# Side-chain changes in a minibinder against a DUF2383 domain-containing protein

The surface that this binder covers is mostly helical, with a short connecting loop. It offers methionine, leucine and tyrosine side chains for nonpolar packing, among serines, asparagines and charged residues. It belongs to a DUF2383 domain-containing protein from Verrucomicrobiota, and the sequence shown may be a single domain of that protein.

Target sequence: MKEQKEIVSVIDDLIQTLKDGQEGFKQAAEGVKAPQLKSLFNEYSNQRSQFATELQSQARSLGRSQPEESGSAAGALHRTWINLKSAITSGDDHAILAECERGEDSAVEQYEKAMNDNLPAQFLEIVSRQYSEIKNAHDRIKHLRDTAKAS

Starting binder, 84 residues: SKKEEILKILEKLESGEGENYPESFKILIKILLKYFKKTNPDPENMDKETKELLKRLFEVLMKQFPNLKKEERKKFDKIIRLLD

Backbone model:
Amino acid sequence: MKEQKEIVSVIDDLIQTLKDGQEGFKQAAEGVKAPQLKSLFNEYSNQRSQFATELQSQARSLGRSQPEESGSAAGALHRTWINLKSAITSGDDHAILAECERGEDSAVEQYEKAMNDNLPAQFLEIVSRQYSEIKNAHDRIKHLRDTAKAS
Amino acid sequence: SKKEEILKILEKLESGEGENYPESFKILIKILLKYFKKTNPDPENMDKETKELLKRLFEVLMKQFPNLKKEERKKFDKIIRLLD
Repeated sequence: MKEQKEIVSVIDDLIQTLKDGQEGFKQAAEGVKAPQLKSLFNEYSNQRSQFATELQSQARSLGRSQPEESGSAAGALHRTWINLKSAITSGDDHAILAECERGEDSAVEQYEKAMNDNLPAQFLEIVSRQYSEIKNAHDRIKHLRDTAKAS
Repeated sequence: SKKEEILKILEKLESGEGENYPESFKILIKILLKYFKKTNPDPENMDKETKELLKRLFEVLMKQFPNLKKEERKKFDKIIRLLD
């Protein structure tokens, strides 16, 4: 099993990924024209906020009131949402969907890394459940992006 | 051993044929295989809390993949019984 400090670091990286997604989907919802996309992205933003809360609770249960030395967000993950404001300015729902797909593709990769990193059963159960929902969201966004281009 | 039985079932699930299950299902099965191949997750040596967490994980997987065939569901049920 991983040492407690290493587990907290992995969980902190996932929390940052979730918070990046929460903010990204919030901005995407504000920027898209289609009402059904606006509703969907708000739903995903709320889901990511709730997932982050679940992981924060687990980090606290390790005997810490807050994650230690977790202030260094993964810069590579932040980069995947970097073009969202440009996509919103373009007024193009397809461009916004493309940036959401990139952000979610990165989140999927981070969750797969975490699950491969020898998590204790407690964290594996939570992280694998969240992973399944994030993968479903990614696949749905990819489909919506591809459908928007065809029209 | 119960560990060996669980590994055999997971290997059959990983190698499953003729079905287009989601990529996430296949990845989760690989993760579980890796988990059970590591040192000492034999159900005979697990504490009750760990067994309950793993049973919940397998129950959640079945719920998240509602299109599983009857054979795959039986395999999950067998794993859950081995964790009793």

The binder meets this surface with its second and third helices. All target residues named here are numbered above 100, so lower numbers always belong to the binder. Each mutant is made from the template, the best design so far, and compared with it. The structures, and every verdict on whether a change helps, harms or preserves binding, are computed rather than measured.

## Leucine 28 to proline and lysine 38 to histidine

Changing leucine 28 to proline and lysine 38 to histidine gives a mutant that ranks far lower. In the template, Leu28 rests against target Met115, Ser128 and Tyr131, while Lys38 hydrogen-bonds to Asn118. The mutant cannot be placed reliably on the target. Proline lacks a backbone amide hydrogen and may disrupt helix 2, although the effects of the two changes cannot be separated.

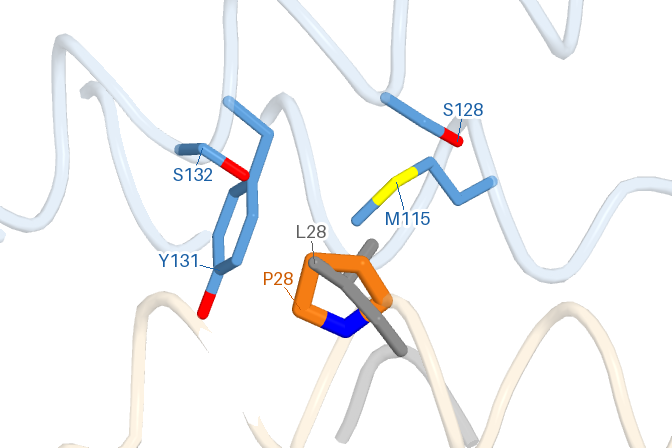
Leucine 28 (gray) to proline (orange), with target Met115, Ser128, Tyr131 and Ser132 in blue. Throughout, dashed lines are the polar contacts of just the one model drawn; the discussion ignores those that don't recur across predictions.

## Serine 24 to tyrosine

Predicted affinity falls steeply on changing serine 24 to tyrosine. The small serine, on helix 2, lies against target Tyr131 and Lys135. With tyrosine no dependable complex emerges, which suggests too little room for an aromatic ring.

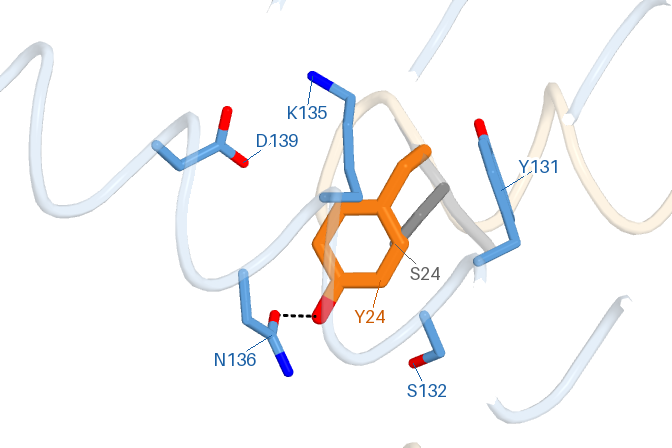
Serine 24 to tyrosine, near target Tyr131, Ser132 and Lys135.

## Lysine 38 to asparagine

The change of lysine 38 to asparagine is predicted to improve binding, and this mutant becomes the template. Lysine reaches from helix 2 to touch and hydrogen-bond with target Asn118, whereas the shorter asparagine makes no lasting contact. The contacts do not explain the gain, but they show that this hydrogen bond is dispensable.

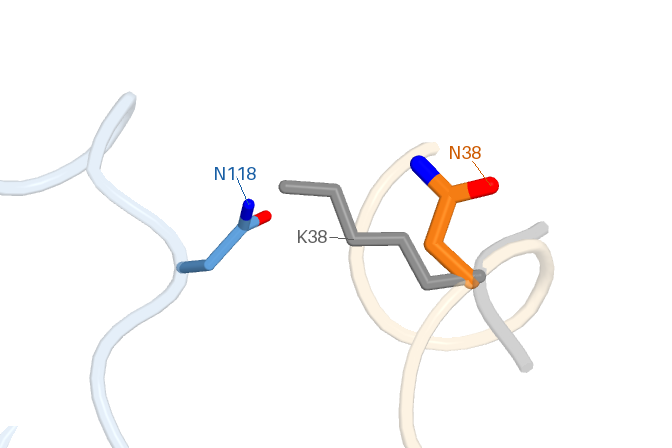
Lysine 38 to asparagine, shown with target Asn118.

## Glutamate 23 to aspartate and valine 60 to leucine

Together, glutamate 23 to aspartate and valine 60 to leucine rank far below the template. Glu23 on helix 2 only grazes target Lys135, and the shorter aspartate loses that contact. On helix 3, Leu60 lies against Arg129 just as valine does. The longer leucine may fit less well, but these small differences in contact leave the size of the loss unexplained.

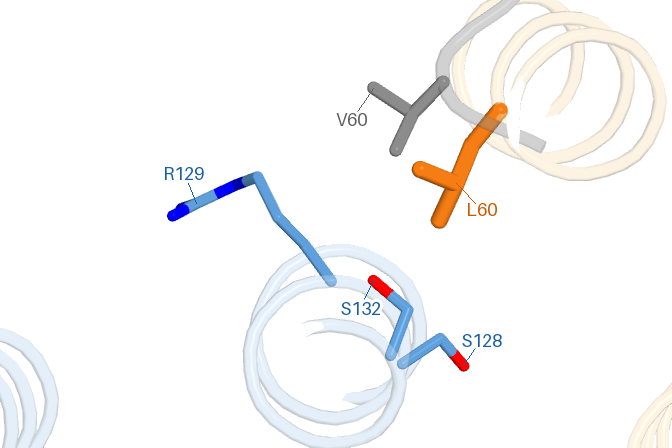
Valine 60 to leucine, with target Ser128, Arg129 and Ser132.

## Lysine 34 to asparagine and valine 60 to leucine

Pairing lysine 34 to asparagine with valine 60 to leucine is predicted to impair binding severely. In the template, Lys34 on helix 2 donates a hydrogen bond to the backbone of target Asn116, and Val60 meets Arg129. The mutant's position on the target is uncertain. Leu60 is common to this mutant and the previous one, which makes it suspect without isolating it.

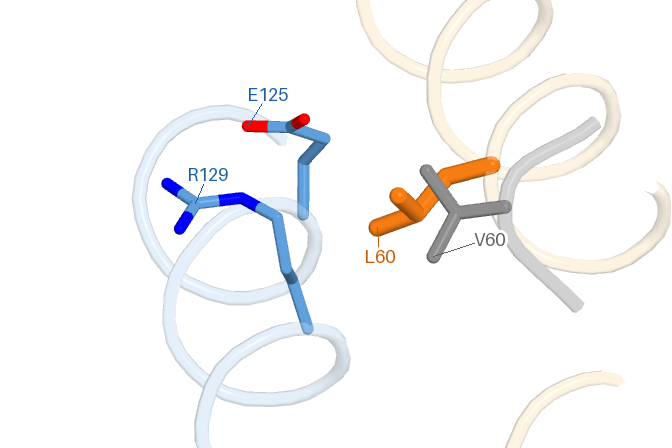
Valine 60 to leucine, with target Glu125 and Arg129.

## Leucine 28 to phenylalanine

With leucine 28 changed to phenylalanine, the design ranks far lower. The packing of leucine against target Met115, Ser128 and Tyr131 gives way to a complex with no well-defined arrangement. Both side chains are hydrophobic, so the likely difficulty is the size and shape of the phenyl ring.

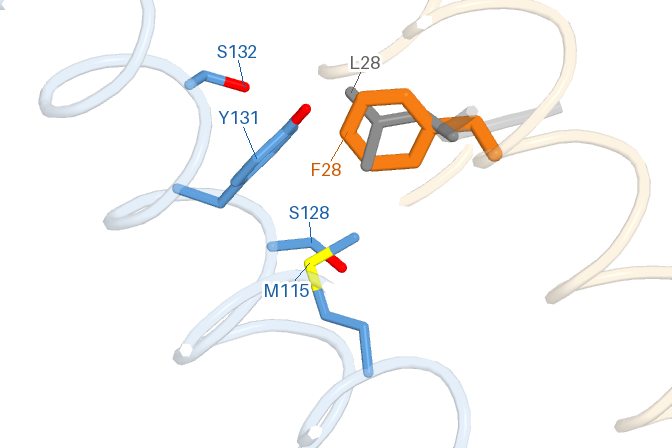
Leucine 28 to phenylalanine, among target Met115, Ser128, Tyr131 and Ser132.

## Threonine 50 to aspartate and leucine 57 to isoleucine

When threonine 50 to aspartate accompanies leucine 57 to isoleucine, predicted affinity falls. Both positions lie on helix 3. Thr50 merely brushes target Ala121, whereas Asp50 presses against it, and Ile57 keeps the leucine's contacts with Leu124 and Glu125. A carboxylate beside a methyl group may lose hydration without gaining a partner, though either change could be responsible.

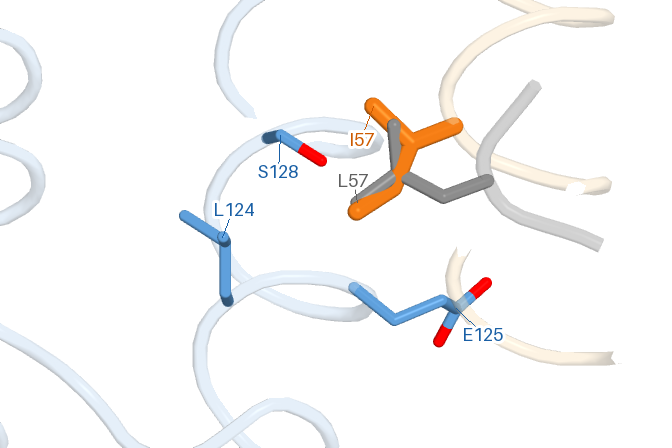
Leucine 57 to isoleucine, beside target Leu124, Glu125 and Ser128.

## Leucine 54 to lysine

The mutant carrying leucine 54 to lysine ranks lower. Either side chain on helix 3 makes only glancing contact with target Ala121. Elsewhere, binder Tyr35 gains a hydrogen bond to the Ala121 backbone, but Leu53 leaves Ala121 and Lys34 loses its bond to Asn116. A charge in place of a nonpolar group may therefore shift how the helices sit.

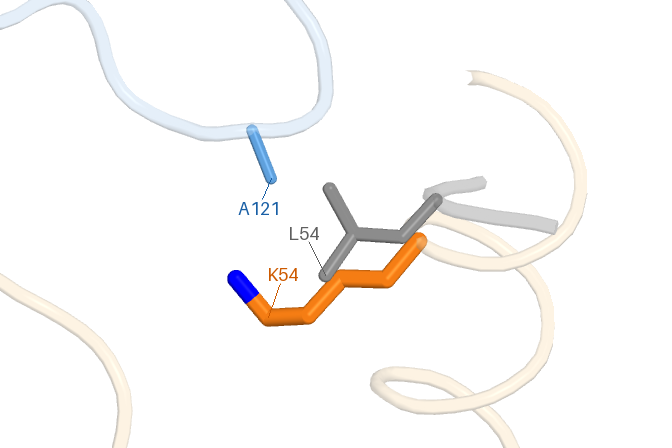
Leucine 54 to lysine, near target Ala121.

## Isoleucine 27 to phenylalanine and leucine 57 to isoleucine

When isoleucine 27 to phenylalanine accompanies leucine 57 to isoleucine, predicted affinity rises sharply, and both changes enter the template. On helix 2, Ile27 touches only target Glu112, while Phe27 also reaches Met115 and Tyr131. Ile57 stays against Leu124 and Glu125, and binder Gln64 trades a hydrogen bond with Glu133 for one with the Arg129 backbone. Methionine and tyrosine are good partners for an aromatic ring, so the broader packing is a plausible cause, although neither change is tested alone.

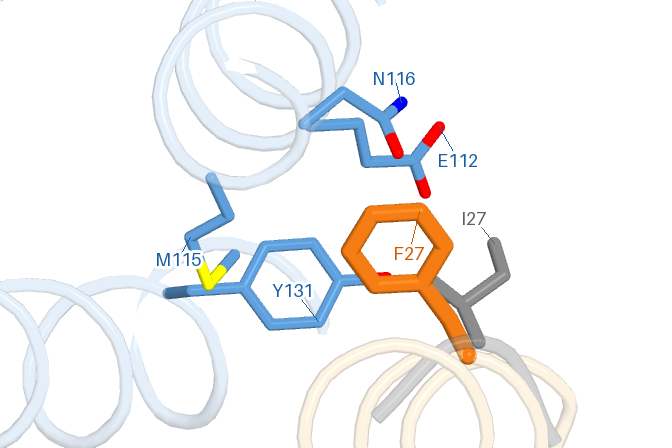
Isoleucine 27 to phenylalanine, with target Glu112, Met115, Asn116 and Tyr131.

## Lysine 34 to alanine

Changing lysine 34 to alanine leaves predicted affinity about the same, and the template keeps its lysine. Alanine gives up the hydrogen bond to the backbone of target Asn116 and makes no persistent contact. The bond probably contributes little, as is common when a flexible side chain competes with water.

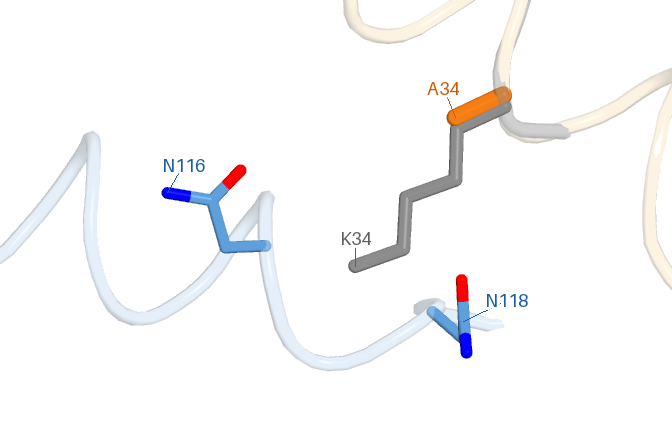
Lysine 34 to alanine, near target Asn116 and Asn118.

## Isoleucine 57 to phenylalanine

Isoleucine 57 to phenylalanine is predicted to impair binding greatly. The ring retains contact with target Leu124 and Glu125 and adds Ser128, while binder Ile31 reaches Leu124. However, Leu53 and Arg56 no longer lie against Glu125, and Gln64 loses its bond to the Arg129 backbone. The bulkier residue seems to gain its own contacts by displacing its neighbours along helix 3.

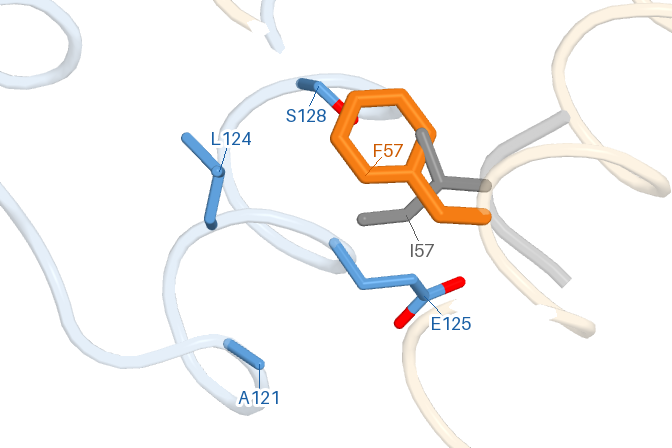
Isoleucine 57 to phenylalanine, with target Ala121, Leu124, Glu125 and Ser128.

## Leucine 53 to serine and glutamate 72 to aspartate

The mutant combining leucine 53 to serine with glutamate 72 to aspartate ranks higher and becomes the template. Leu53 on helix 3 touches target Ala121, Gln122 and Glu125. Serine lets go of Gln122, keeps the others and hydrogen-bonds to Glu125. Binder Ile31 also takes over from Tyr35 against Leu124. A hydroxyl plausibly suits the carboxylate better than a hydrocarbon does. Position 72, on helix 4, has no stable contact with the target before or after, but an indirect contribution remains possible.

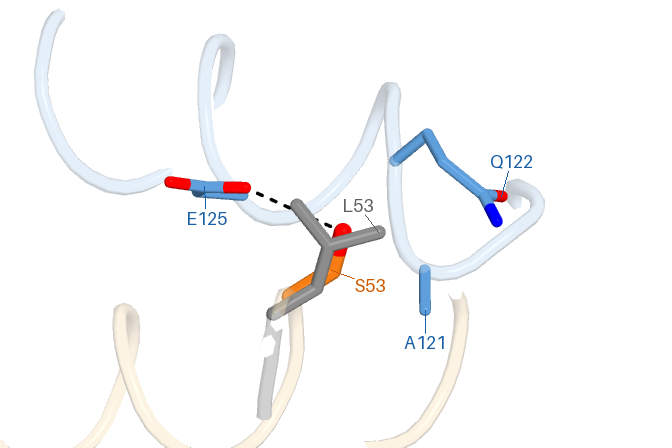
Leucine 53 to serine, beside target Ala121, Gln122 and Glu125.

## Glutamate 49 to glutamine

Glutamate 49 to glutamine makes little difference to the ranking and is not kept. Glu49 on helix 3 skims target Gln122, and the neutral amide has no regular partner on the target. Binder Tyr35 gains contact with Ala121 without evident benefit.

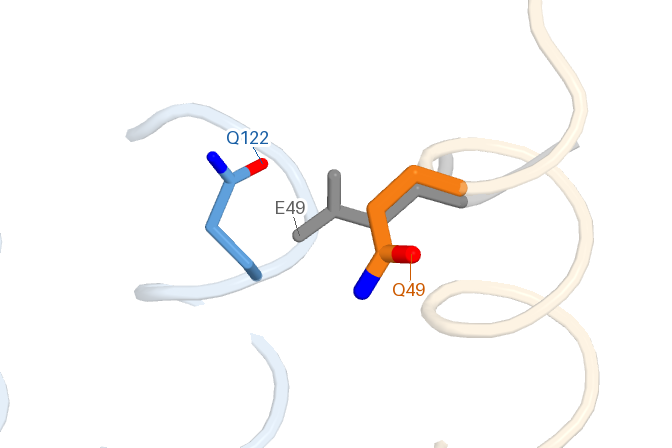
Glutamate 49 to glutamine, shown with target Gln122.

## Glutamate 49 to methionine

With glutamate 49 changed to methionine, the mutant ranks about level with the template, which stands. Methionine touches target Gln122 as lightly as glutamate does, and binder Tyr35 settles against Ala121 and Leu124. Acidic, amide and nonpolar side chains fare alike here, as expected at the edge of an interface.

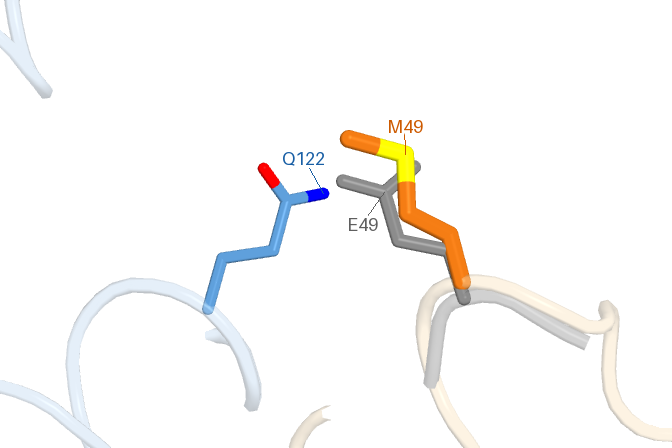
Glutamate 49 to methionine, shown with target Gln122.

## Glutamate 23 to aspartate

On its own, glutamate 23 to aspartate is predicted roughly to preserve binding, and is not carried forward. In the current template Glu23 forms a salt bridge with target Lys135, which aspartate loses at little apparent cost. This points to Leu60 as the trouble in the earlier pairing, although the template has since changed.

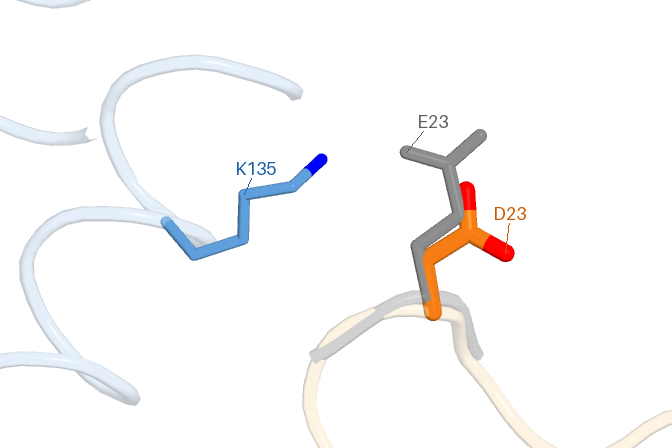
Glutamate 23 to aspartate, near target Lys135.

## Leucine 28 to glycine

On changing leucine 28 to glycine, predicted affinity falls. Without a side chain, the position loses target Met115, Ser128 and Tyr131. Binder Gln64 also loses its bond to the Arg129 backbone, while Tyr35 gains contact with Ala121. Glycine probably leaves a gap in the interface and may loosen helix 2.

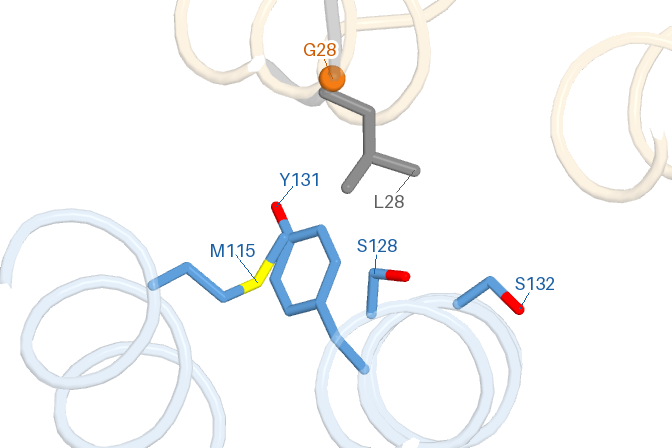
Leucine 28 to glycine, with target Met115, Ser128, Tyr131 and Ser132.

## Leucine 28 to histidine and asparagine 40 to tyrosine

Leucine 28 to histidine, combined with asparagine 40 to tyrosine, ranks about the same as the template, and neither change is kept. His28 gives up target Met115, stays against Ser128 and Tyr131, and hydrogen-bonds to Ser132. In a binder loop, Tyr40 lightly touches Leu119, Ala121 and Leu124, where asparagine has no lasting contact. Binder Lys34 gains a hydrogen bond to Asn116, Tyr35 bonds to the backbones of Met115 and Asn118, and Ile31 leaves Leu124. Histidine, smaller and more polar than phenylalanine, may exchange packing for hydrogen bonding, or Tyr40 may offset a loss.

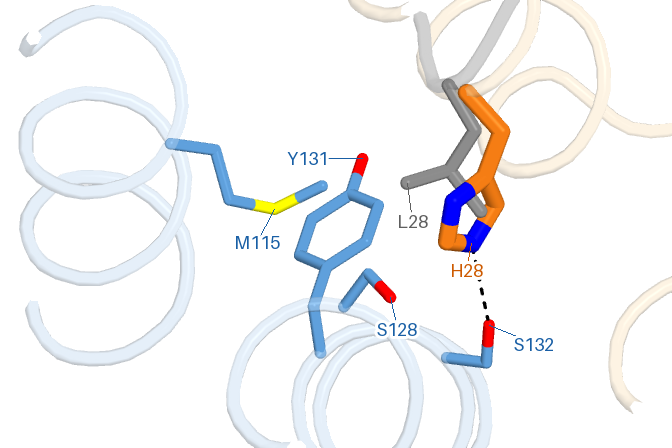
Leucine 28 to histidine, with target Met115, Ser128, Tyr131 and Ser132.

## The final design

The best design is the template established by leucine 53 to serine and glutamate 72 to aspartate. It also carries isoleucine 27 to phenylalanine, lysine 38 to asparagine and leucine 57 to isoleucine. It ranks far higher than the starting binder, and its interface is predicted with confidence.

Final sequence: SKKEEILKILEKLESGEGENYPESFKFLIKILLKYFKNTNPDPENMDKETKESLKRIFEVLMKQFPNLKKEDRKKFDKIIRLLD

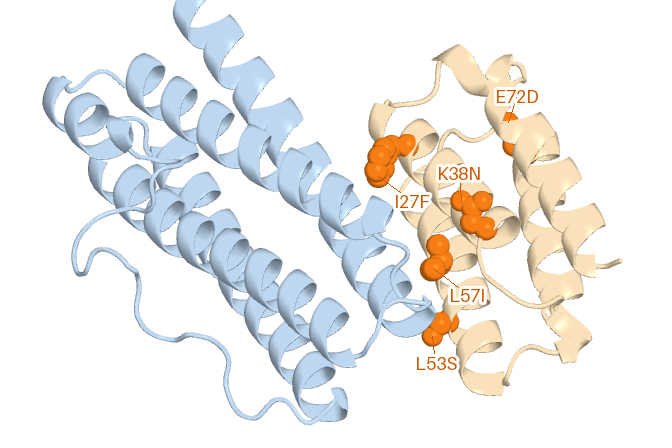
The final complex, with the target in pale blue, the binder in pale orange and side chains that differ from the start as orange spheres.

## What this target wants from a binder

The predictions favor closely fitted nonpolar side chains over target Met115, Leu124 and Tyr131. Helix 2 supplies an aromatic ring at 27, leucine at 28 and isoleucine at 31, with a small residue at 24. Helix 3 supplies aliphatic side chains at 54, 57 and 60. Polar groups complete the modelled interface: Ser53 hydrogen-bonds to target Glu125, Arg56 forms a salt bridge with it, and Gln64 bonds to Ser132 and the Arg129 backbone. Positions 31, 56 and 64 are never varied, so their value is inferred from contacts alone.

The predictions depend little on the polar contacts of Glu23, Lys34 and Glu49, and they prefer asparagine to lysine at 38. They disfavor tyrosine at 24, phenylalanine at 28 or 57, glycine at 28 and lysine at 54. Proline at 28, aspartate at 50 and leucine at 60 are also suspect, though seen only in pairs. Added bulk appears to be favored where it extends the packing over nonpolar target surface, and disfavored where a smaller side chain already fills the space.